Scientist: Which surface of the target does this nanobody cover?

Colleague: A largely polar, helical patch on the DUF4890 domain-containing protein from Carboxylicivirga. Every structure and binding outcome here is computed, not measured.

Scientist: The target sequence is: MKKQILKLTMMICALALMTNVNAQKLSKKAQDAVKQEVTEMAQVMDLSQDQQNQMIELKTQLRLKNAKASKEHAKGSQELKDVRKANMQAYMADMKKVCTKEQMAKWQKHKKAQKNK

The starting nanobody is: QVQLQESGGGLVQAGGSLRLSCAASEHNYDRYSMGWFRQAPGKEREFVAAISGLGLFTYYADSVKGRFTISRDNAKRTQYLQMSSLKPEDTAVYYCAAPSFSIDTRSEEKYDYWGQGTQVTVSS

Predicted structure:
Amino acid sequence: MKKQILKLTMMICALALMTNVNAQKLSKKAQDAVKQEVTEMAQVMDLSQDQQNQMIELKTQLRLKNAKASKEHAKGSQELKDVRKANMQAYMADMKKVCTKEQMAKWQKHKKAQKNK
Amino acid sequence: QVQLQESGGGLVQAGGSLRLSCAASEHNYDRYSMGWFRQAPGKEREFVAAISGLGLFTYYADSVKGRFTISRDNAKRTQYLQMSSLKPEDTAVYYCAAPSFSIDTRSEEKYDYWGQGTQVTVSS
Repeated sequence: MKKQILKLTMMICALALMTNVNAQKLSKKAQDAVKQEVTEMAQVMDLSQDQQNQMIELKTQLRLKNAKASKEHAKGSQELKDVRKANMQAYMADMKKVCTKEQMAKWQKHKKAQKNK
Repeated sequence: QVQLQESGGGLVQAGGSLRLSCAASEHNYDRYSMGWFRQAPGKEREFVAAISGLGLFTYYADSVKGRFTISRDNAKRTQYLQMSSLKPEDTAVYYCAAPSFSIDTRSEEKYDYWGQGTQVTVSS
């Protein structure tokens, strides 16, 4: 079912295909999750609005690349694991270009503290 | 290493419309913000518009808001500047630009790759 009949599907249900305009979009739920994650990053790292926009862009790219990988490779395969690892490595490299060293240090400290709870 | 090719410039009457195109040769095109700048004779080059890699965010100079629309088609590795309600003061050479990777879309010093420019002339 196509994306443009999704609002009917929210009342009735079903989606089969995305158009070229919507082929590379996250669901509303996933978009909101990305925005929520970046809001936390912004509070911890004191991100500018331009940095927040860029982080939304990068996290959206990561999720889209991983969704594509999941469609192209068998669940649980080593090939899927390798692609997801490469996608994460590229995301981390780009994040280091968006954020200063000081901001990255604050984020890493925050993440470490949450992991130790 | 991004190569940029602009097209669509020309002569148009005031109030008219024109669409500029910028094709890019980069395989990771969707990672790059893309921008348009313009330079009128005797003036410094100024920011016009920019669009993020996925197109989630657009940015406009105040002088063109509501008249110009930036868009991109990542499958064709091309961005577009739709110009409407053109004024004689829009007369300039228009440049397509891309940063190597940058979040600051308004500052020309953040853009590493530039097209050769296309002339837009708006007659009264």

Let's number each chain sequentially, with residues belonging to the nanobody unless we say target. What about aspartate in place of Gly55, which grazes target Glu57, and arginine in place of Tyr59, which hydrogen-bonds to target Asn53?

Colleague: Predicted binding is greatly reduced, and no reliable pose emerges. Charge repulsion from target Glu57 or loss of the tyrosine's hydrogen bond could be responsible.

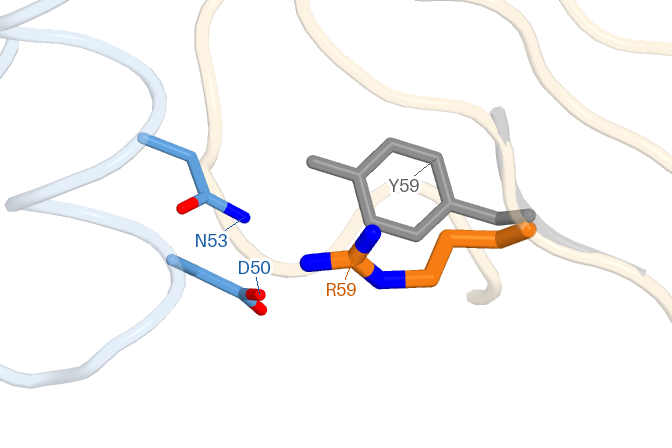
Arginine (orange) in place of Tyr59 (gray), overlaid on the earlier pose near target Asp50 and Asn53 (blue). Dashes in these pictures mark polar contacts in a single prediction; a bond that most other predictions lack is treated as absent in the text.

Scientist: And isoleucine in place of Pro99, a CDR3 residue without lasting target contact?

Colleague: Predicted binding is improved, making this the best design so far and the base for further mutations. Isoleucine makes no lasting contact either, so contacts don't explain the gain.

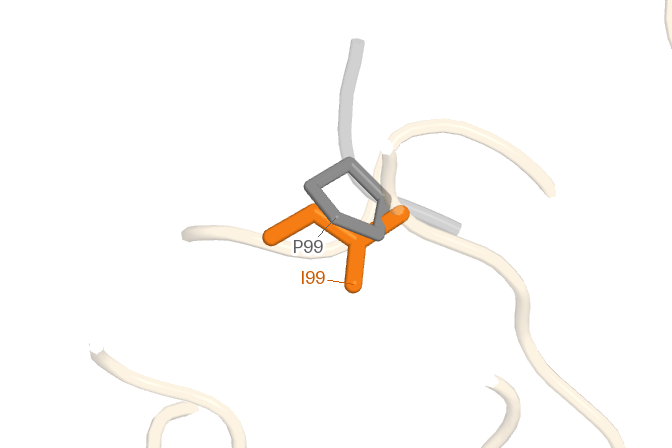
Isoleucine in place of Pro99, with no target residue nearby.

Scientist: Leu54 lies against target Glu57, Thr60 and Gln61, and Phe101 against target Asp94 and Lys97. What about phenylalanine in place of Leu54 with tyrosine in place of Phe101?

Colleague: That sharply reduces predicted binding and leaves the pose uncertain. Either larger side chain may fit poorly against the helices.

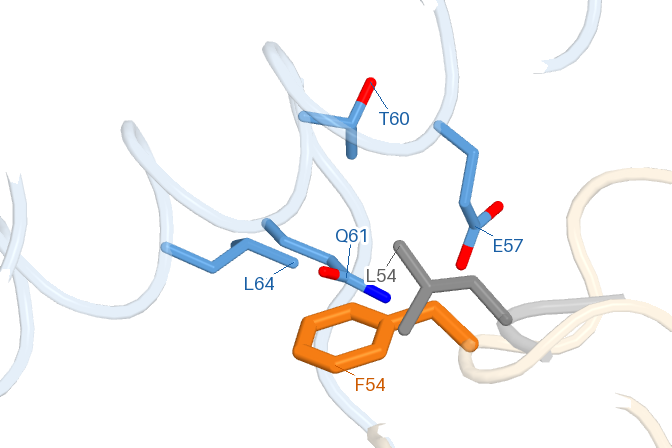
Phenylalanine in place of Leu54, near target Glu57, Thr60 and Gln61.

Scientist: Proline in place of Thr105, which has no stable target contact?

Colleague: Predicted binding is essentially unchanged, so threonine stays. Proline also stands clear. Arg106 gains a salt bridge to target Asp50, perhaps offset by Asp104 approaching that same acid and Ile103 leaving target Gln54.

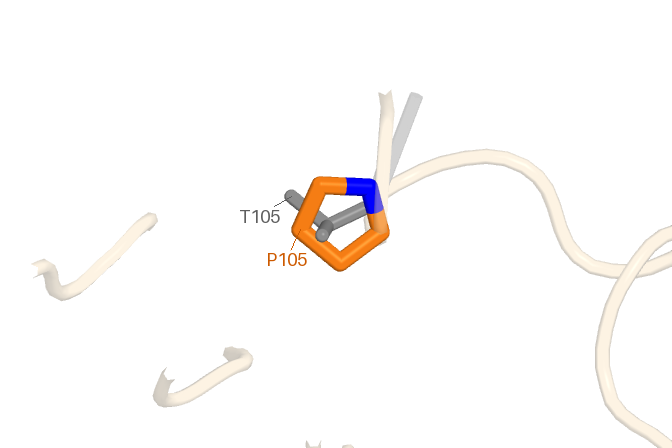
Proline in place of Thr105, with no target residue nearby.

Scientist: Phe57 rests on target Asn53 and Ile56, and Ile103 on target Asp50, Gln51 and Gln54. Suppose tyrosine goes in place of each?

Colleague: The pair reduces predicted binding. Tyr57 keeps only target Asn53, and Tyr103 only target Gln51, so lost packing is the likely cost.

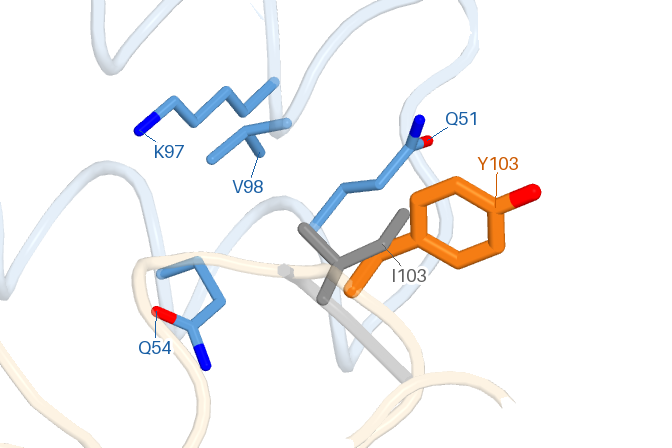
Tyrosine in place of Ile103 near target Gln51 and Gln54, with the old binder overlaid on the new pose.

Scientist: What about asparagine in place of Leu54 and lysine in place of Leu56? Both CDR2 leucines touch target Glu57 and Thr60.

Colleague: Predicted binding is greatly reduced, with no dependable pose. The leucines probably cover the carbon-rich parts of those polar target residues, a job polar replacements do less well.

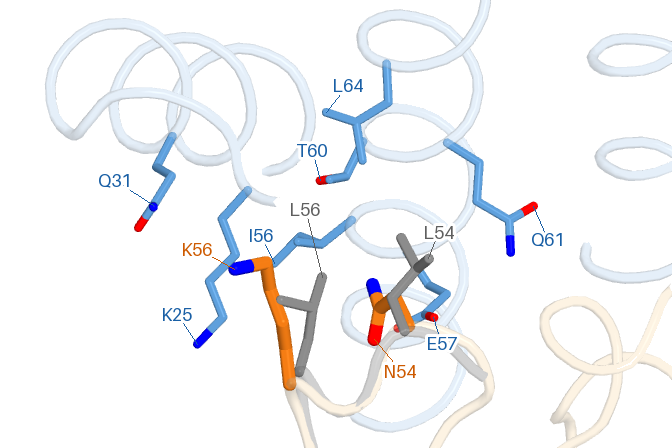
Asparagine in place of Leu54 and lysine in place of Leu56, overlaid on the earlier pose near target Glu57 and Thr60.

Scientist: And just isoleucine in place of Phe57, over target Asn53 and Ile56?

Colleague: Here predicted binding is reduced. The pose shifts, and isoleucine meets target Asn53 and Gln54 but loses target Ile56. The ring's reach seems to matter beyond its hydrophobicity.

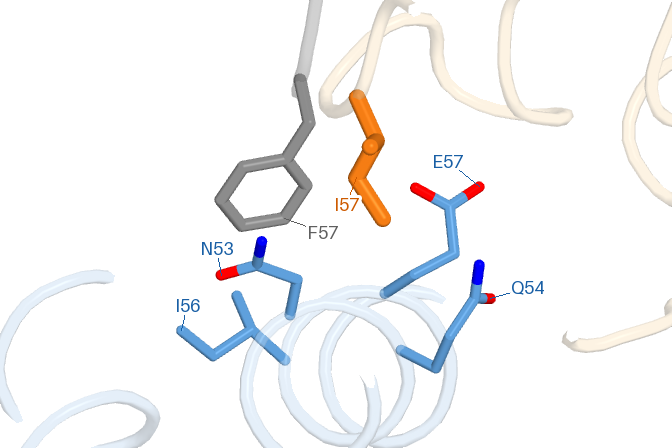
Isoleucine in place of Phe57, near target Asn53, Gln54 and Ile56.

Scientist: How about valine in place of Asp30, whose backbone hydrogen-bonds to target Gln61, plus proline in place of that same Phe57?

Colleague: Predicted binding is much reduced, and the nanobody has no clear placement. Proline removes the aromatic ring and constrains the backbone, though valine may contribute too.

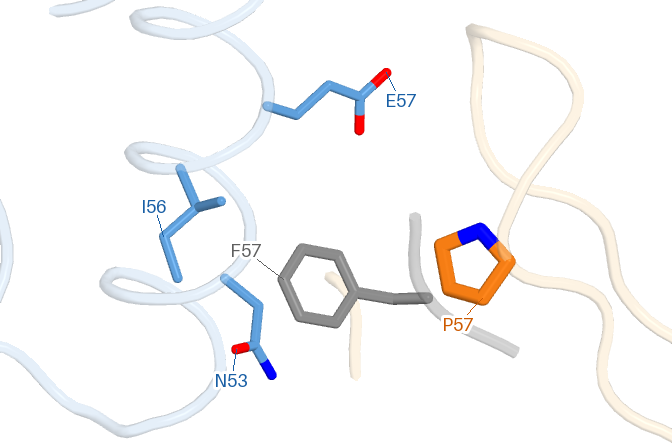
Proline in place of Phe57, near target Asn53, Ile56 and Glu57.

Scientist: Besides packing, Leu54 makes a backbone hydrogen bond to target Glu57. What does aspartate in place of Leu54 do alone?

Colleague: It greatly reduces predicted binding, leaving no trustworthy pose. It probably sacrifices hydrophobic cover while putting a negative charge beside the target's glutamate.

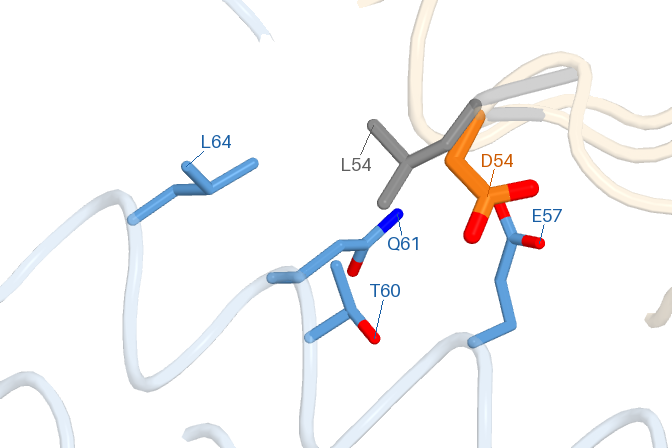
Aspartate in place of Leu54, overlaid on the earlier pose near target Glu57, Thr60 and Gln61.

Scientist: And aspartate in place of Leu54 together with histidine in place of Ser52, another hydrogen-bond partner of target Glu57?

Colleague: Again predicted binding is strongly reduced and the pose unresolved. The aspartate did that alone, so this round says little about histidine.

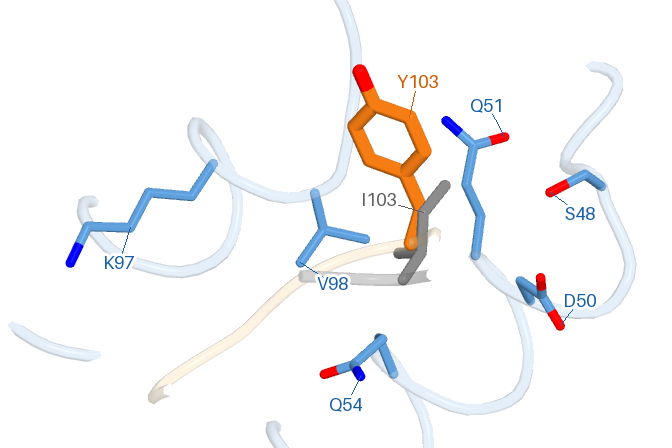
Tyrosine in place of Ile103.

Scientist: Before going on, is that the order of the rounds?

Colleague: One belongs between those two aspartate rounds: phenylalanine in place of Leu56, which touches target Glu57 and Thr60, with tyrosine in place of Ile103, which touches target Asp50, Gln51 and Gln54. Predicted binding is reduced. Phe56 keeps the leucine's contacts, but Tyr103 only skims the surface and Phe101 loses target Lys97, suggesting looser CDR3 packing.

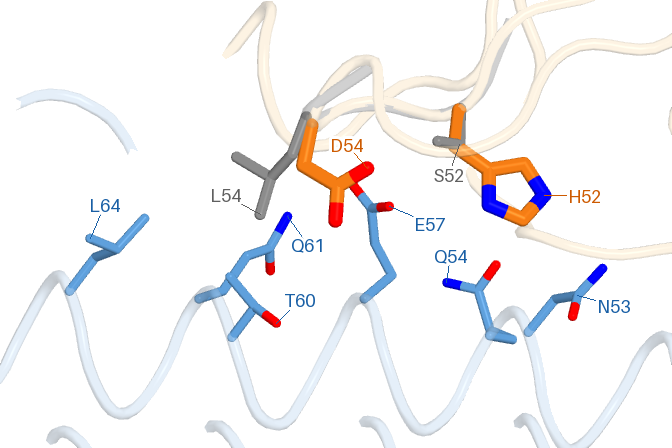
Aspartate in place of Leu54 and histidine in place of Ser52, overlaid on the earlier pose near target Glu57.

Scientist: What about arginine in place of Asp30 and tryptophan in place of Leu54, which both contact target Gln61?

Colleague: Predicted binding is heavily reduced. The pose shifts, Arg30 has no lasting contact, and Trp54 keeps target Glu57 and Gln61 but loses target Thr60. The bulky ring may displace the loop, although neither mutation is isolated.

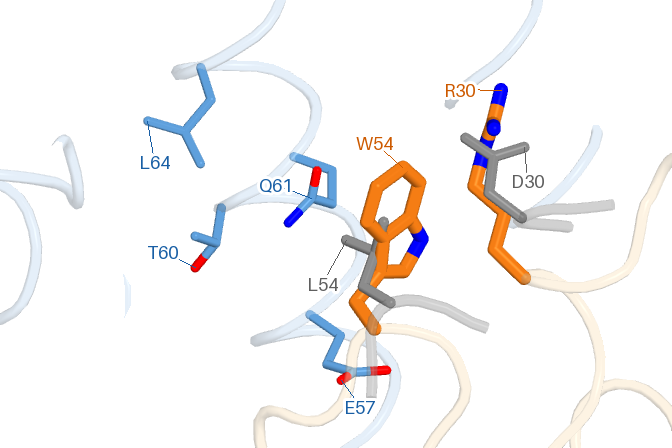
Tryptophan in place of Leu54 and arginine in place of Asp30, near target Glu57, Thr60 and Gln61.

Scientist: Proline in place of Ser52, at target Glu57, and leucine in place of Phe57, at target Asn53 and Ile56?

Colleague: Together they greatly reduce predicted binding, with no convincing pose. Losing the serine hydroxyl, the aromatic ring or the loop's shape could each explain it.

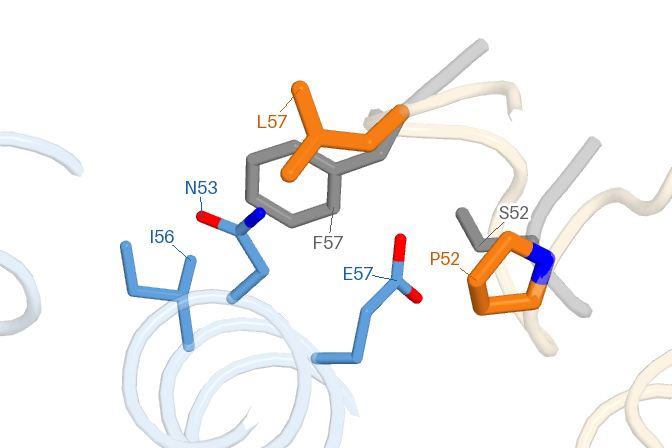
Leucine in place of Phe57 and proline in place of Ser52, near target Asn53, Ile56 and Glu57.

Scientist: Arg31 forms a salt bridge with target Asp94 and sits near target Lys65. What about tyrosine in place of Arg31, with tryptophan in place of Leu56, over target Glu57 and Thr60?

Colleague: Predicted binding is about unchanged, and neither is kept. The pose is different: Tyr31 meets target Gln24, Lys25 and Leu64, while Trp56 meets target Asn53, Gln54 and Glu57. The new contacts may compensate for the old.

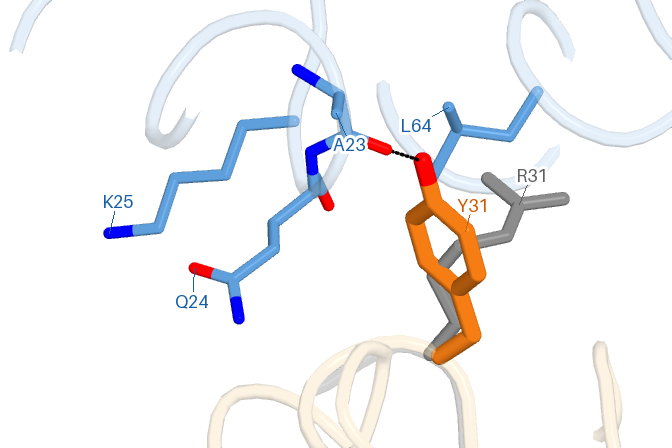
Tyrosine in place of Arg31 near target Gln24, Lys25 and Leu64, with the old binder overlaid on the new pose.

Scientist: And tyrosine in place of Asp30 with tryptophan in place of Arg31, the CDR1 partners of target Gln61 and Asp94?

Colleague: Predicted binding is sharply reduced, and no pose is well supported. Added bulk and the missing salt bridge are plausible causes.

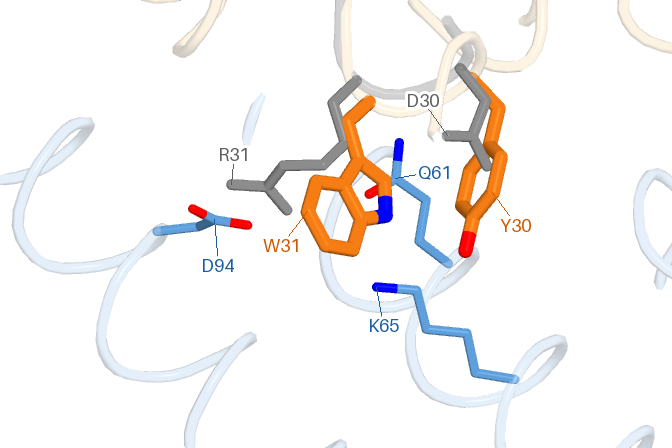
Tryptophan in place of Arg31 and tyrosine in place of Asp30, near target Gln61, Lys65 and Asp94.

Scientist: What about tryptophan in place of Leu56 and serine in place of Phe57, which together cover target Asn53, Ile56, Glu57 and Thr60?

Colleague: This round greatly reduces predicted binding and gives no settled pose. Little serine probably cannot replace the ring's packing, though tryptophan may also disturb the fit.

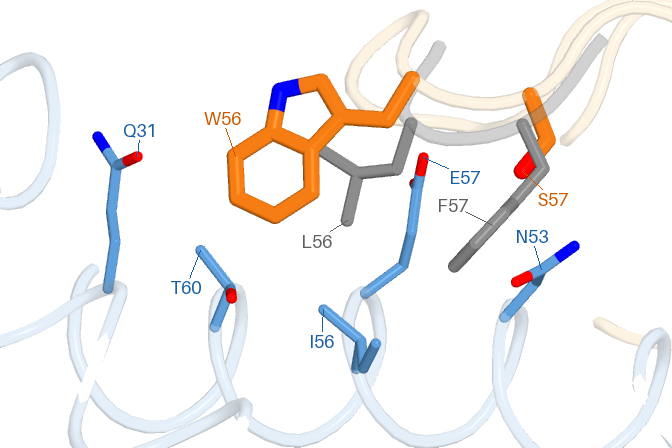
Tryptophan in place of Leu56 and serine in place of Phe57, near target Asn53, Ile56, Glu57 and Thr60.

Scientist: Threonine in place of Ser52, at target Glu57, and histidine in place of Ile103, at target Asp50, Gln51 and Gln54?

Colleague: Predicted binding is improved, and both join the best design so far. Thr52 preserves the hydrogen bond, and His103 lies against target Gln51 and Val98. Ser100 gains a hydrogen bond to target Lys97, while Phe101 trades that lysine for target Glu57. The loops may fit better, but neither mutation can take sole credit.

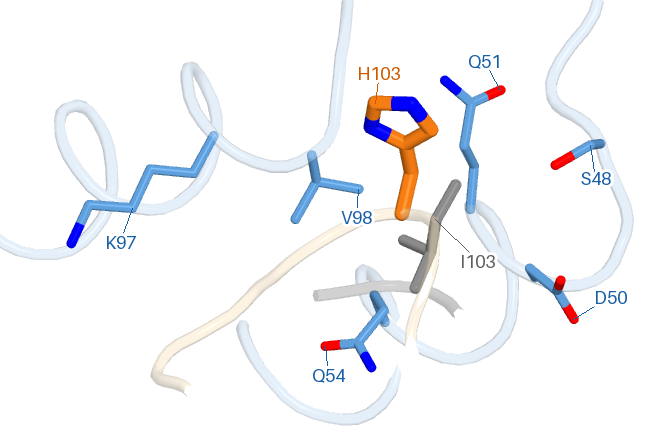
Histidine in place of Ile103, near target Gln51, Gln54 and Val98.

Scientist: And proline in place of Thr105, now grazing target Gln54, with lysine in place of Glu109, which has no lasting target contact?

Colleague: That improves predicted binding, so both are kept. Neither steadily touches the target. Leu56 gains a backbone hydrogen bond to target Glu57, Phe57 reaches that glutamate, and Phe101 regains target Lys97. Arg31 moves away from the like-charged target Lys65, though Asp30's backbone hydrogen bond and Ser100's bond are lost. The benefit is probably indirect.

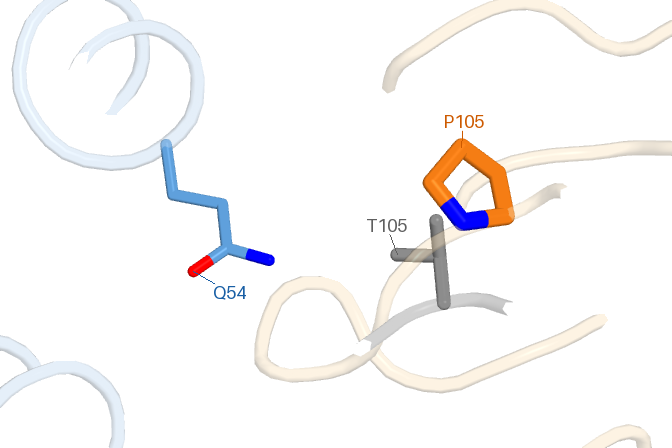
Proline in place of Thr105, near target Gln54.

Scientist: Which design is best overall?

Colleague: The one carrying Thr52, Ile99, His103, Pro105 and Lys109, with a confidently modelled interface and greatly improved predicted binding over the start: QVQLQESGGGLVQAGGSLRLSCAASEHNYDRYSMGWFRQAPGKEREFVAAITGLGLFTYYADSVKGRFTISRDNAKRTQYLQMSSLKPEDTAVYYCAAISFSHDPRSEKKYDYWGQGTQVTVSS

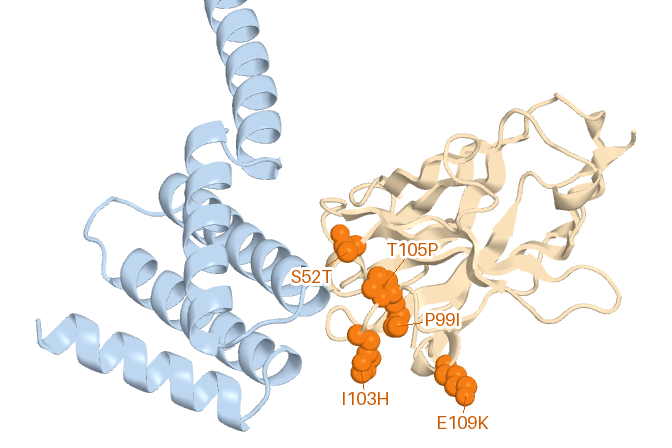
The final complex, with the target pale blue, the binder pale orange and mutated side chains as orange spheres.

Scientist: So what does this target want from a binder?

Colleague: The predictions favor surrounding target Glu57 with CDR2 backbone hydrogen bonds and a small hydroxyl side chain at position 52. Leucines at 54 and 56 and phenylalanine at 57 cover that helix, and Tyr59 hydrogen-bonds to target Asn53. Phe101 covers target Leu58, Asp94, Lys97 and Val98, while Arg31 and Arg106 pair with target Asp94 and Asp50, respectively.

They disfavor acidic, polar or bulky aromatic residues at 54, replacing Phe57, and tyrosine at 103, though much of that evidence comes from paired mutations. They favor keeping the CDR2 packing intact while varying CDR3, including positions that don't touch the target.